# Substitutions in a minibinder against a Ty1/copia-type reverse transcriptase protein

The target was a reverse transcriptase Ty1/copia-type domain-containing protein from Mesangiospermae, or possibly one domain of it.

Target sequence: MDTCKEASTPMGTSCYLDKDESGKGVNETMFRGMIGSLLYLTASRPDIMQSVCVCARYQANPKESHLTAVKRILKYLKGTSSFGL

Starting binder sequence: MPSRFDREFLRRIVLRLMARLVALAEQSVEDDKELPEEMLEKMEEFVREAQKSDTATAVEIFIEFMELFMEFFEEFDDRRKNQ

In silico complex, binder last:
């Protein structure tokens, strides 16, 4: 299992995301749209790169737990919007 | 600053991504008329505001836009569950 250290993001627990096979699925197309957008944003906000990449692992079969993780990235970005520019 | 093309291209990319997500939301509303057009109108307003803004402000608007898109996304999934 991945034991990465994420001290630089609010998703310090993103290493604990898994496939969530019993979890409720969410719309793949919209989830992929969100992940694709966040991946481009990492060019100006490298601090979210690892968190976004972890969520991106689940684009093929995204679950509500993965959507919740994306929400946390967005809240982090909102609270730190002046840092990356 | 040296050729920091990513600042201008980041702005263009952010605007293109917002437009793409609005188009996705528009298609969902056309397919299911019970979805809230008010949220779509708000998304379109975010696009117009970002178009008038410098890169730093457009990125901030994009982050807020993504939160609104997430709310729309959740509403879309809720309606599918009830049908």
């Amino acid at each position: 299992m991945d034991t990465c250290k994420e001290a630089s993001t609010p998703m310090g627990t993103s290493c604990y995301l898994d496939k969530d096979e019993s979890g409720k699925g969410v719309n793949e197309t919209m989830f992929r749209g969100m992940i694709g957008s966040l991946l481009y944003l990492t060019a100006s906000r490298p601090d979210i790169m690892q968190s976004v990449c972890v969520c991106a692992r689940y684009q093929a079969n995204p679950k509500e737990s993965h959507l919740t993780a994306v929400k946390r990235i967005l809240k982090y970005l909102k609270g730190t919007s002046s840092f990356g520019l | 600053m040296p050729s920091r093309f990513d600042r201008e291209f980041l702005r263009r990319i952010v605007l293109r991504l917002m437009a793409r997500l609005v188009a996705l939301a528009e298609q969902s509303v056309e397919d299911d008329k019970e979805l809230p057009e008010e949220m779509l109108e708000k998304m379109e307003e975010f696009v117009r505001e970002a178009q008038k803004s410098d890169t730093a402000t457009a990125v901030e608007i994009f982050i807020e836009f993504m939160e609104l898109f997430m709310e729309f996304f959740e509403e879309f999934d809720d309606r599918r569950k009830n049908q």

All structures, and the effect of every substitution, came from computational predictions rather than measurements.

## Helix 3 beside the target's methionines

The first trial changed binder phenylalanine 69 to leucine and was predicted to be neutral. From this helix 3 position, both side chains lay against target Met30 and Met34, suggesting that a smaller hydrophobic group could stand in for the ring. The starting sequence remained the working design, the basis for the next comparison.

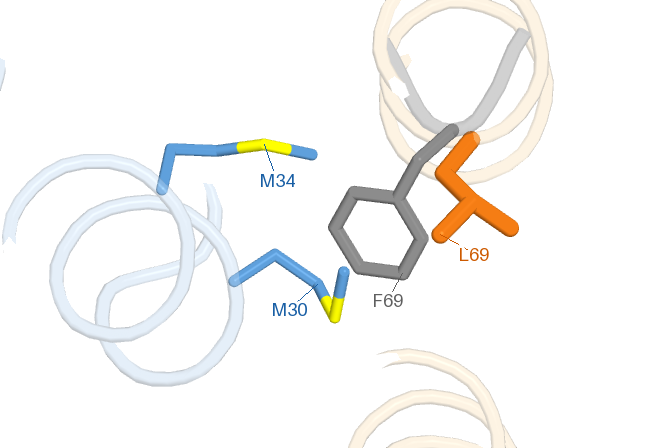
Phenylalanine 69 to leucine, with the old side chain gray, the new one orange, and target Met30 and Met34 blue. These views use one predicted model apiece and draw its polar contacts as dashes; the text counts only contacts that most of the models share.

Changing the same phenylalanine 69 to aspartate was predicted to weaken binding greatly. The variant could not be placed on the target with confidence. Since leucine had been tolerated, the likely problem was the cost of pulling a charged group out of water and setting it against two methionines.

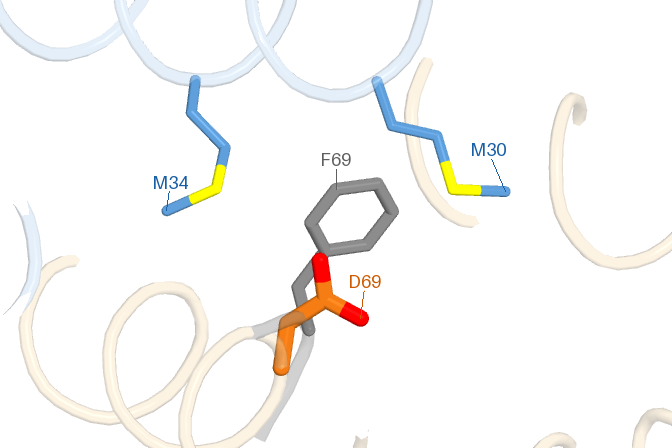
Phenylalanine 69 to aspartate, overlaid on the earlier pose beside target Met30 and Met34.

Methionine 70 to glycine, together with phenylalanine 73 to methionine, had a neutral predicted effect. Both original binder residues had touched broad patches that included target Met34 and Leu67. Afterward, Gly70 had no consistent partner and Met73 reached only target Asn27. The binder had adopted a different pose, so the result did not show that the original side chains were dispensable in the old one. Neither substitution was kept.

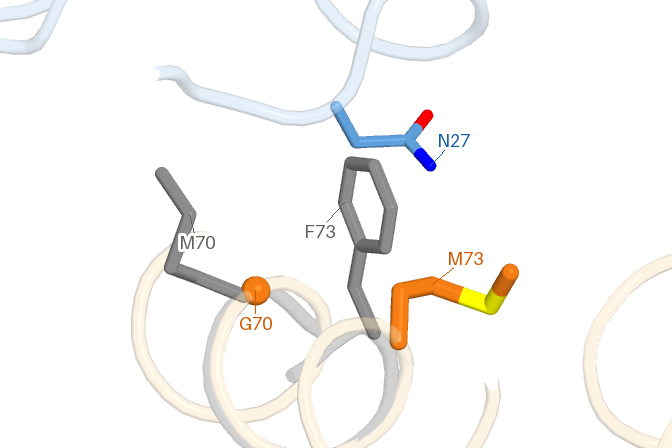
Methionine 70 to glycine and phenylalanine 73 to methionine near target Asn27, with the old binder overlaid on the new pose.

## Helix 1 away from the contact face

The substitution of leucine 15 to isoleucine was predicted to be strongly beneficial. Neither side chain at this helix 1 position made lasting contact with the target, so the contacts did not explain the gain. Moving the side chain's branch closer to the backbone may have altered the binder's own packing. Ile15 entered the working design.

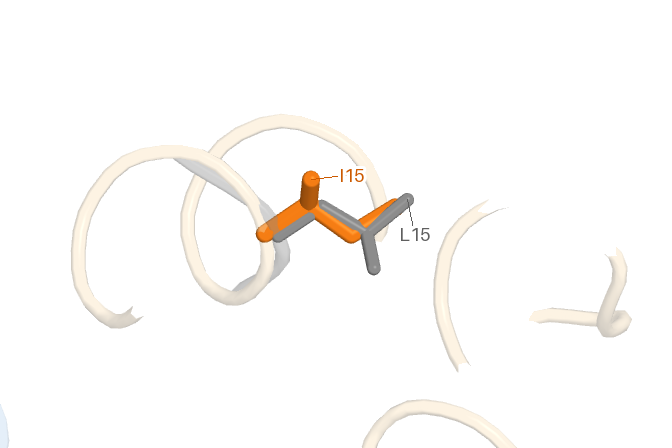
Leucine 15 to isoleucine, with no target residue near enough to draw.

## Along the contact faces of the helices

Phenylalanine 62 to leucine was predicted to weaken binding. In helix 3 of the working design, Phe62 had rested against target Ser37 and Leu41, whereas Leu62 met target Leu74 in a different pose. The larger ring may have helped to seat the helix, and it was retained.

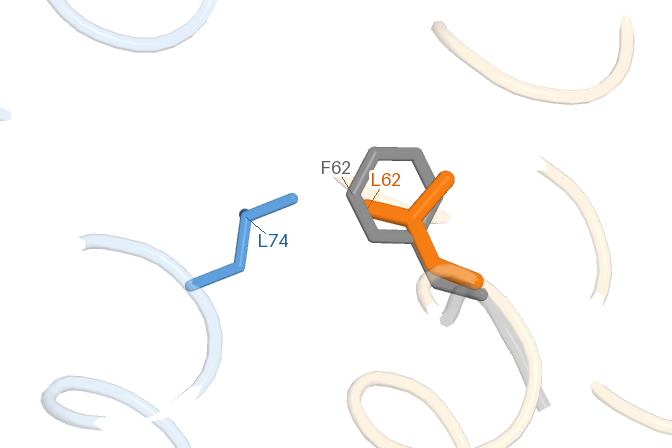
Phenylalanine 62 to leucine near target Leu74, with the old binder overlaid on the new pose.

The next trial paired phenylalanine 62 to leucine with methionine 70 to valine, and was predicted to be deleterious. Binder Leu62 kept target Leu41 but lost Ser37. Binder Val70 still touched target Met34 and Leu67, but fell short of the target's Val70, Lys71 and Leu74. Reduced coverage was a plausible cause, although the share due to valine could not be isolated.

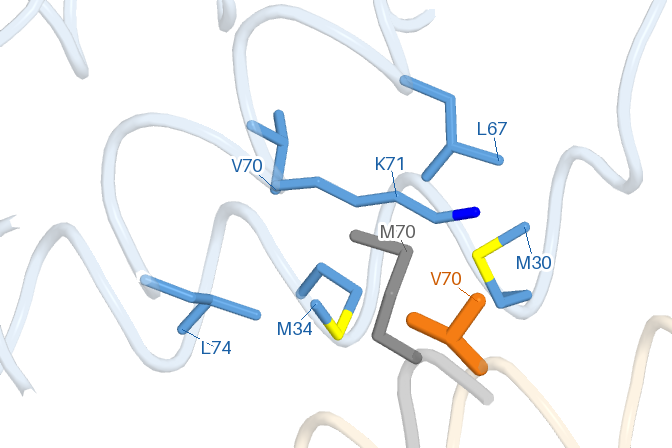
Methionine 70 to valine among target Met30, Met34, Leu67, Val70, Lys71 and Leu74.

For methionine 66 to leucine combined with aspartate 77 to glycine, the prediction was weaker binding. Binder Met66 had nestled among target Met34, Ser37, Leu38 and Leu74. In the variant's different pose, Leu66 met target Met30, Met34 and Lys71. Farther along helix 3, Gly77 lacked the aspartate's contact with target Val26. Either substitution could have been responsible, and both were dropped.

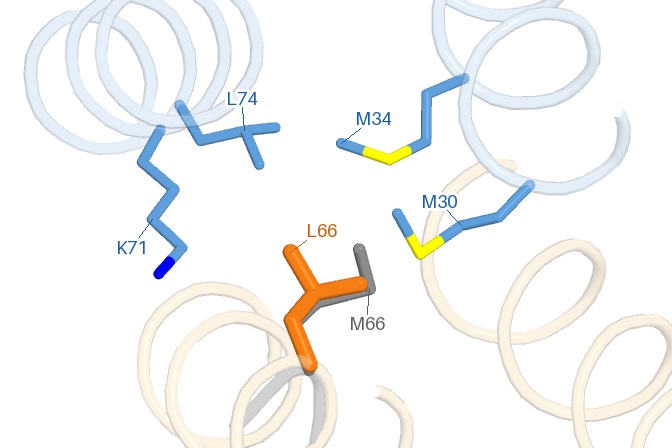
Methionine 66 to leucine near target Met30, Met34, Lys71 and Leu74, with the old binder overlaid on the new pose.

Changing leucine 24 to histidine and methionine 66 to tyrosine was predicted to be highly deleterious. Binder Leu24, in helix 1, had touched target Thr29, while Met66 had occupied a largely hydrophobic patch. No reliable pose emerged for the variant. Rigid, more polar rings may have fitted poorly at either site or at both.

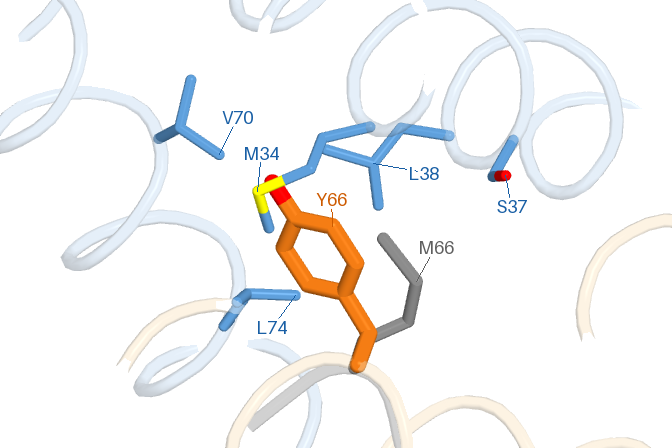
Methionine 66 to tyrosine, overlaid on the earlier pose among target Met34, Ser37, Leu38, Val70 and Leu74.

Aspartate 77 to asparagine was predicted to weaken binding sharply. Binder Asp77 had leaned on target Val26, whereas Asn77 only grazed Val26 and Asn27. Because the two side chains are similar in size, the lost charge or altered hydrogen bonding may have mattered, but the small contact change did not account for so large an effect.

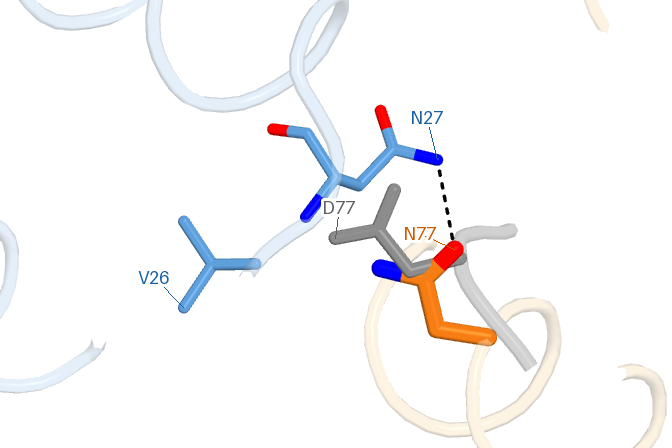
Aspartate 77 to asparagine near target Val26 and Asn27, with the old binder overlaid on the new pose.

## The two ends of helix 3

Valine 59 to arginine was predicted to strengthen binding. Near the start of the binder's helix 3, Val59 had scarcely reached target Leu41, but Arg59 settled against it. Arginine carries its charge on a long hydrocarbon stem, and that extra reach probably improved the packing. The working design now carried Ile15 and Arg59.

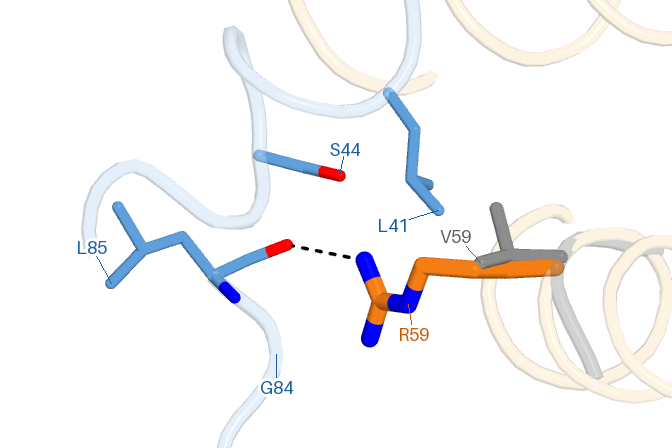
Valine 59 to arginine beside target Leu41, Ser44, Gly84 and Leu85.

At the helix's other end, aspartate 77 to proline was predicted to be deleterious. Binder Asp77 had touched target Val26 and sat near the similarly charged target Glu64. Proline removed that possible repulsion and formed a backbone-to-backbone hydrogen bond with target Asn27. However, binder Phe76 lost target Asn27 and Met30, and binder Lys81 lost target Lys24. Proline's constrained backbone may have distorted the helix end, costing more than the new bond supplied.

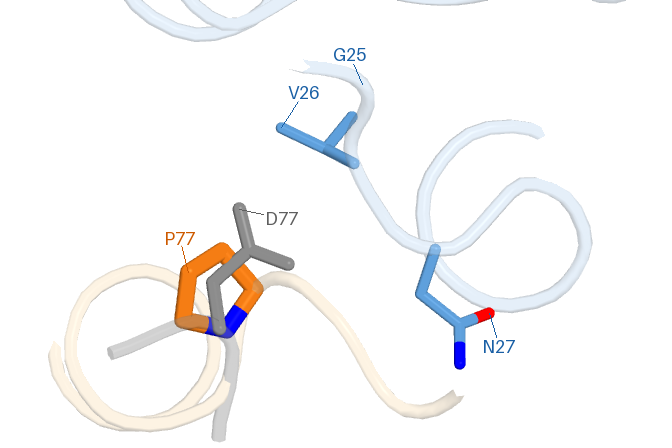
Aspartate 77 to proline beside target Gly25, Val26 and Asn27.

## The helices around target Gly33 and Met34

Changing methionine 18 to histidine was predicted to weaken binding greatly. Neither residue held a steady contact with the target, yet other parts of helix 1 changed partners. Binder Leu17 traded target Ser37 and Tyr40 for Gly33, which binder Leu21 lost, while binder Phe9 and Arg20 picked up target Tyr40 and Thr29, respectively. The polar ring may have disturbed the internal packing that positioned this helix.

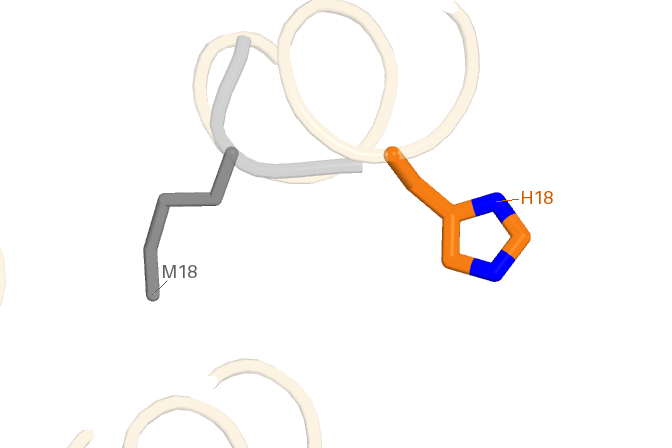
Methionine 18 to histidine, with the old binder overlaid on the new pose and no target residue near enough to draw.

On its own, phenylalanine 73 to methionine was predicted to be strongly deleterious. The binder's ring had spanned target Val26, Asn27, Met30, Phe31, Met34 and Leu67. Methionine gave up Asn27 and Leu67, and binder Met66 also parted from target Ser37. This pocket appeared to favor a broad, rigid ring. The earlier neutral result with Met73 had involved another background, a second substitution and a different pose.

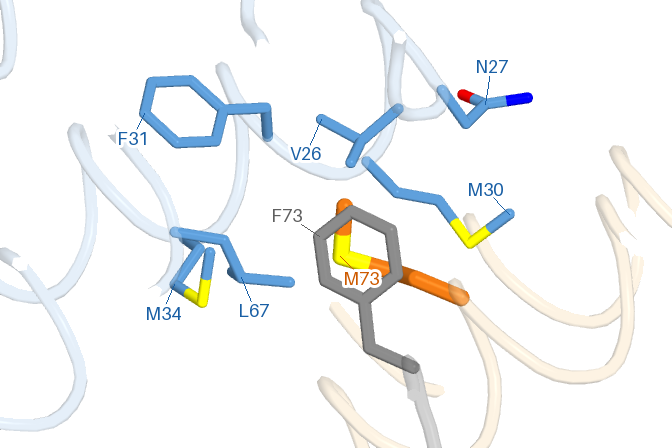
Phenylalanine 73 to methionine among target Val26, Asn27, Met30, Phe31, Met34 and Leu67.

With leucine 21 to valine, predicted binding was far weaker. Binder Leu21 had extended from helix 1 to target Gly33, where the absence of a side chain leaves room for a partner. The shorter valine merely brushed target Ser37. Binder Leu17 also lost target Ser37, and binder Ile63 lost target Lys78, suggesting that leucine's reach helped steady the wider interface.

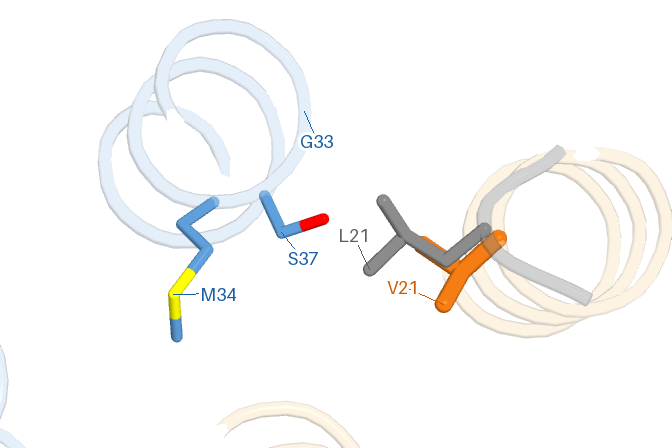
Leucine 21 to valine beside target Gly33, Met34 and Ser37.

A trial combining valine 22 to asparagine with phenylalanine 73 to methionine was predicted to be highly deleterious. Binder Val22, in helix 1, had no regular target partner, and the variant's placement was too uncertain for contacts to be assigned. Met73 alone had already been very costly in this background, so the effect of Asn22 remained unknown.

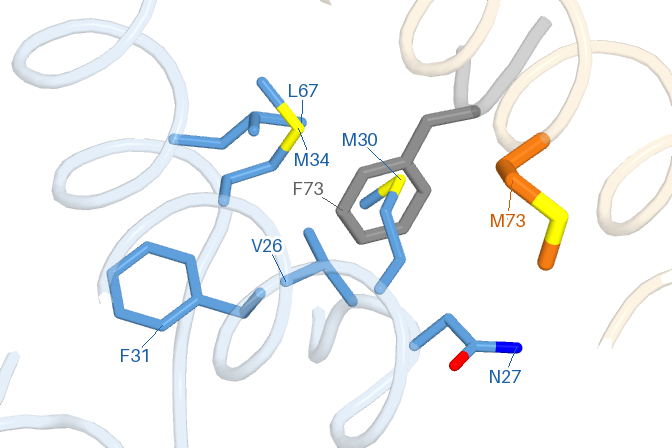
Phenylalanine 73 to methionine in the paired variant, with target Val26, Asn27, Met30, Phe31, Met34 and Leu67.

## The rim of the interface

Alanine 56 to proline and phenylalanine 76 to tyrosine were together predicted to weaken binding severely. Binder position 56 had no stable target contact before or after. At the opposite end of helix 3, Tyr76 kept target Met30 but lost Asn27, and the salt bridge from binder Glu64 to target Lys78 disappeared. Either proline's backbone constraint or tyrosine's added hydroxyl could have contributed.

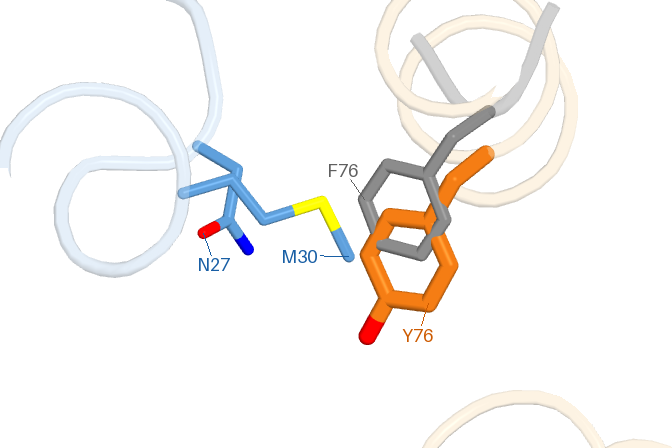
Phenylalanine 76 to tyrosine beside target Asn27 and Met30.

For leucine 24 to phenylalanine, the predicted effect was strongly deleterious. Both binder side chains touched target Thr29, and binder Arg59 even gained a hydrogen bond to target Ser44. The contacts left the loss unexplained, although a ring may have suited this site poorly, which would also fit the earlier variant containing His24.

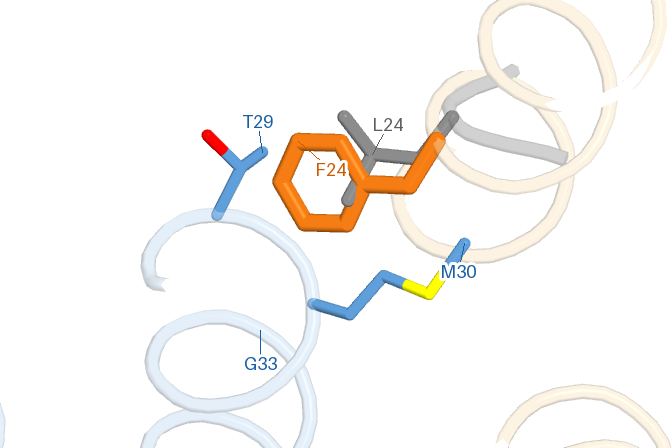
Leucine 24 to phenylalanine beside target Thr29, Met30 and Gly33.

## The middle of helix 3

Methionine 66 to tyrosine, this time alone, was predicted to weaken binding greatly. Binder Met66 had contacted target Met34, Ser37, Leu38 and Leu74, but Tyr66 found no consistent partner. The pose shifted, separating binder Leu21, Leu24 and Phe62 from target Gly33, Thr29 and Leu41, respectively. Tyrosine was probably too bulky or too polar for this central site. The working design still held only the Ile15 and Arg59 substitutions.

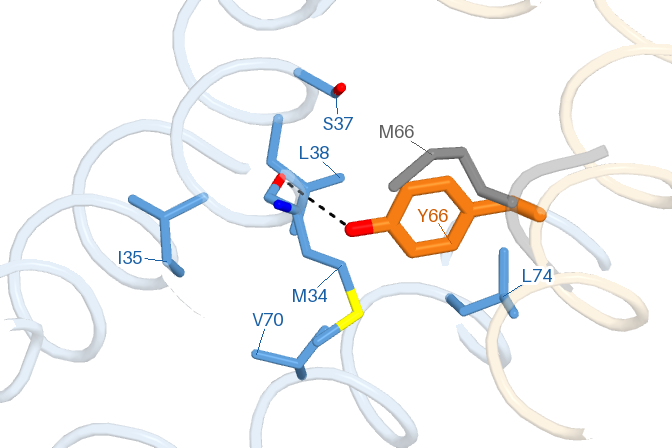
Methionine 66 to tyrosine among target Met34, Ile35, Ser37, Leu38, Val70 and Leu74.

Changing methionine 66 to leucine and glutamate 67 to leucine was predicted to be beneficial. Binder Leu66 kept target Ser37 and Leu74 while releasing Met34 and Leu38. Binder Leu67 gave up the glutamate's salt bridge to target Lys78, but still lay against that lysine and also reached target Leu74. Elsewhere, binder Arg59 gained a hydrogen bond to target Ser44, and binder Leu24 reached target Met30.

Hydrophobic packing around target Leu74 and the stem of Lys78 may have outweighed the lost charge pair. Neither substitution was tested alone, and Leu66 had earlier appeared in a variant with weaker predicted binding, so the credit belonged to the pair. Both joined the working design.

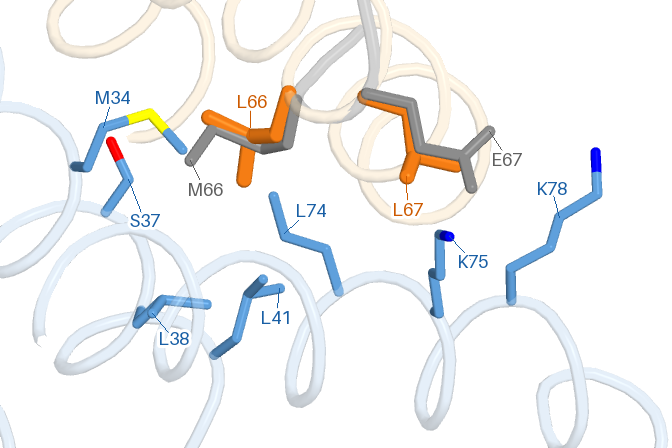
Methionine 66 to leucine and glutamate 67 to leucine near target residues including Met34, Ser37, Leu38, Leu74 and Lys78.

## The whole interface

The best design carried Ile15, Arg59, Leu66 and Leu67. It was predicted to bind far more strongly than the starting design, and its interface was modelled with confidence.

Final binder sequence: MPSRFDREFLRRIVIRLMARLVALAEQSVEDDKELPEEMLEKMEEFVREAQKSDTATAREIFIEFLLLFMEFFEEFDDRRKNQ

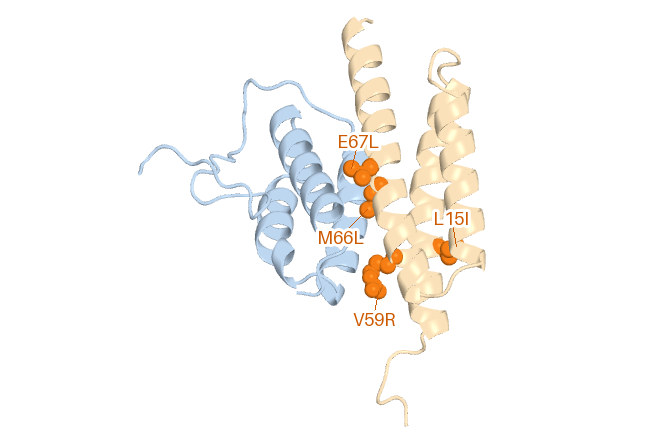
The final complex, with the target pale blue, the binder pale orange, and side chains that differ from the start as orange spheres.

The predictions favored a mostly hydrophobic face on binder helix 3. Its core was an aromatic Phe73 in the pocket around target Phe31 and Met34, a long Met70 reaching from target Met34 to Leu74, and Phe62 over target Ser37 and Leu41. Binder position 69 accepted phenylalanine or leucine, and paired leucines suited positions 66 and 67. On helix 1, leucine was preferred at positions 21 and 24, facing target Gly33 and Thr29.

Toward the edges, the predictions favored a long arginine at binder position 59 and aspartate at 77. Binder Glu64, Glu74 and Lys81 formed modelled salt bridges with target Lys78, Lys71 and Glu64, respectively, though none was tested by substitution. Away from the contact face, the binder fared best with Ile15 and Met18.

The binder changes that the predictions argued against were aspartate at 69, tyrosine at 66, phenylalanine at 24, histidine at 18, asparagine or proline at 77 and, in this pose, smaller side chains at 21, 62 or 73.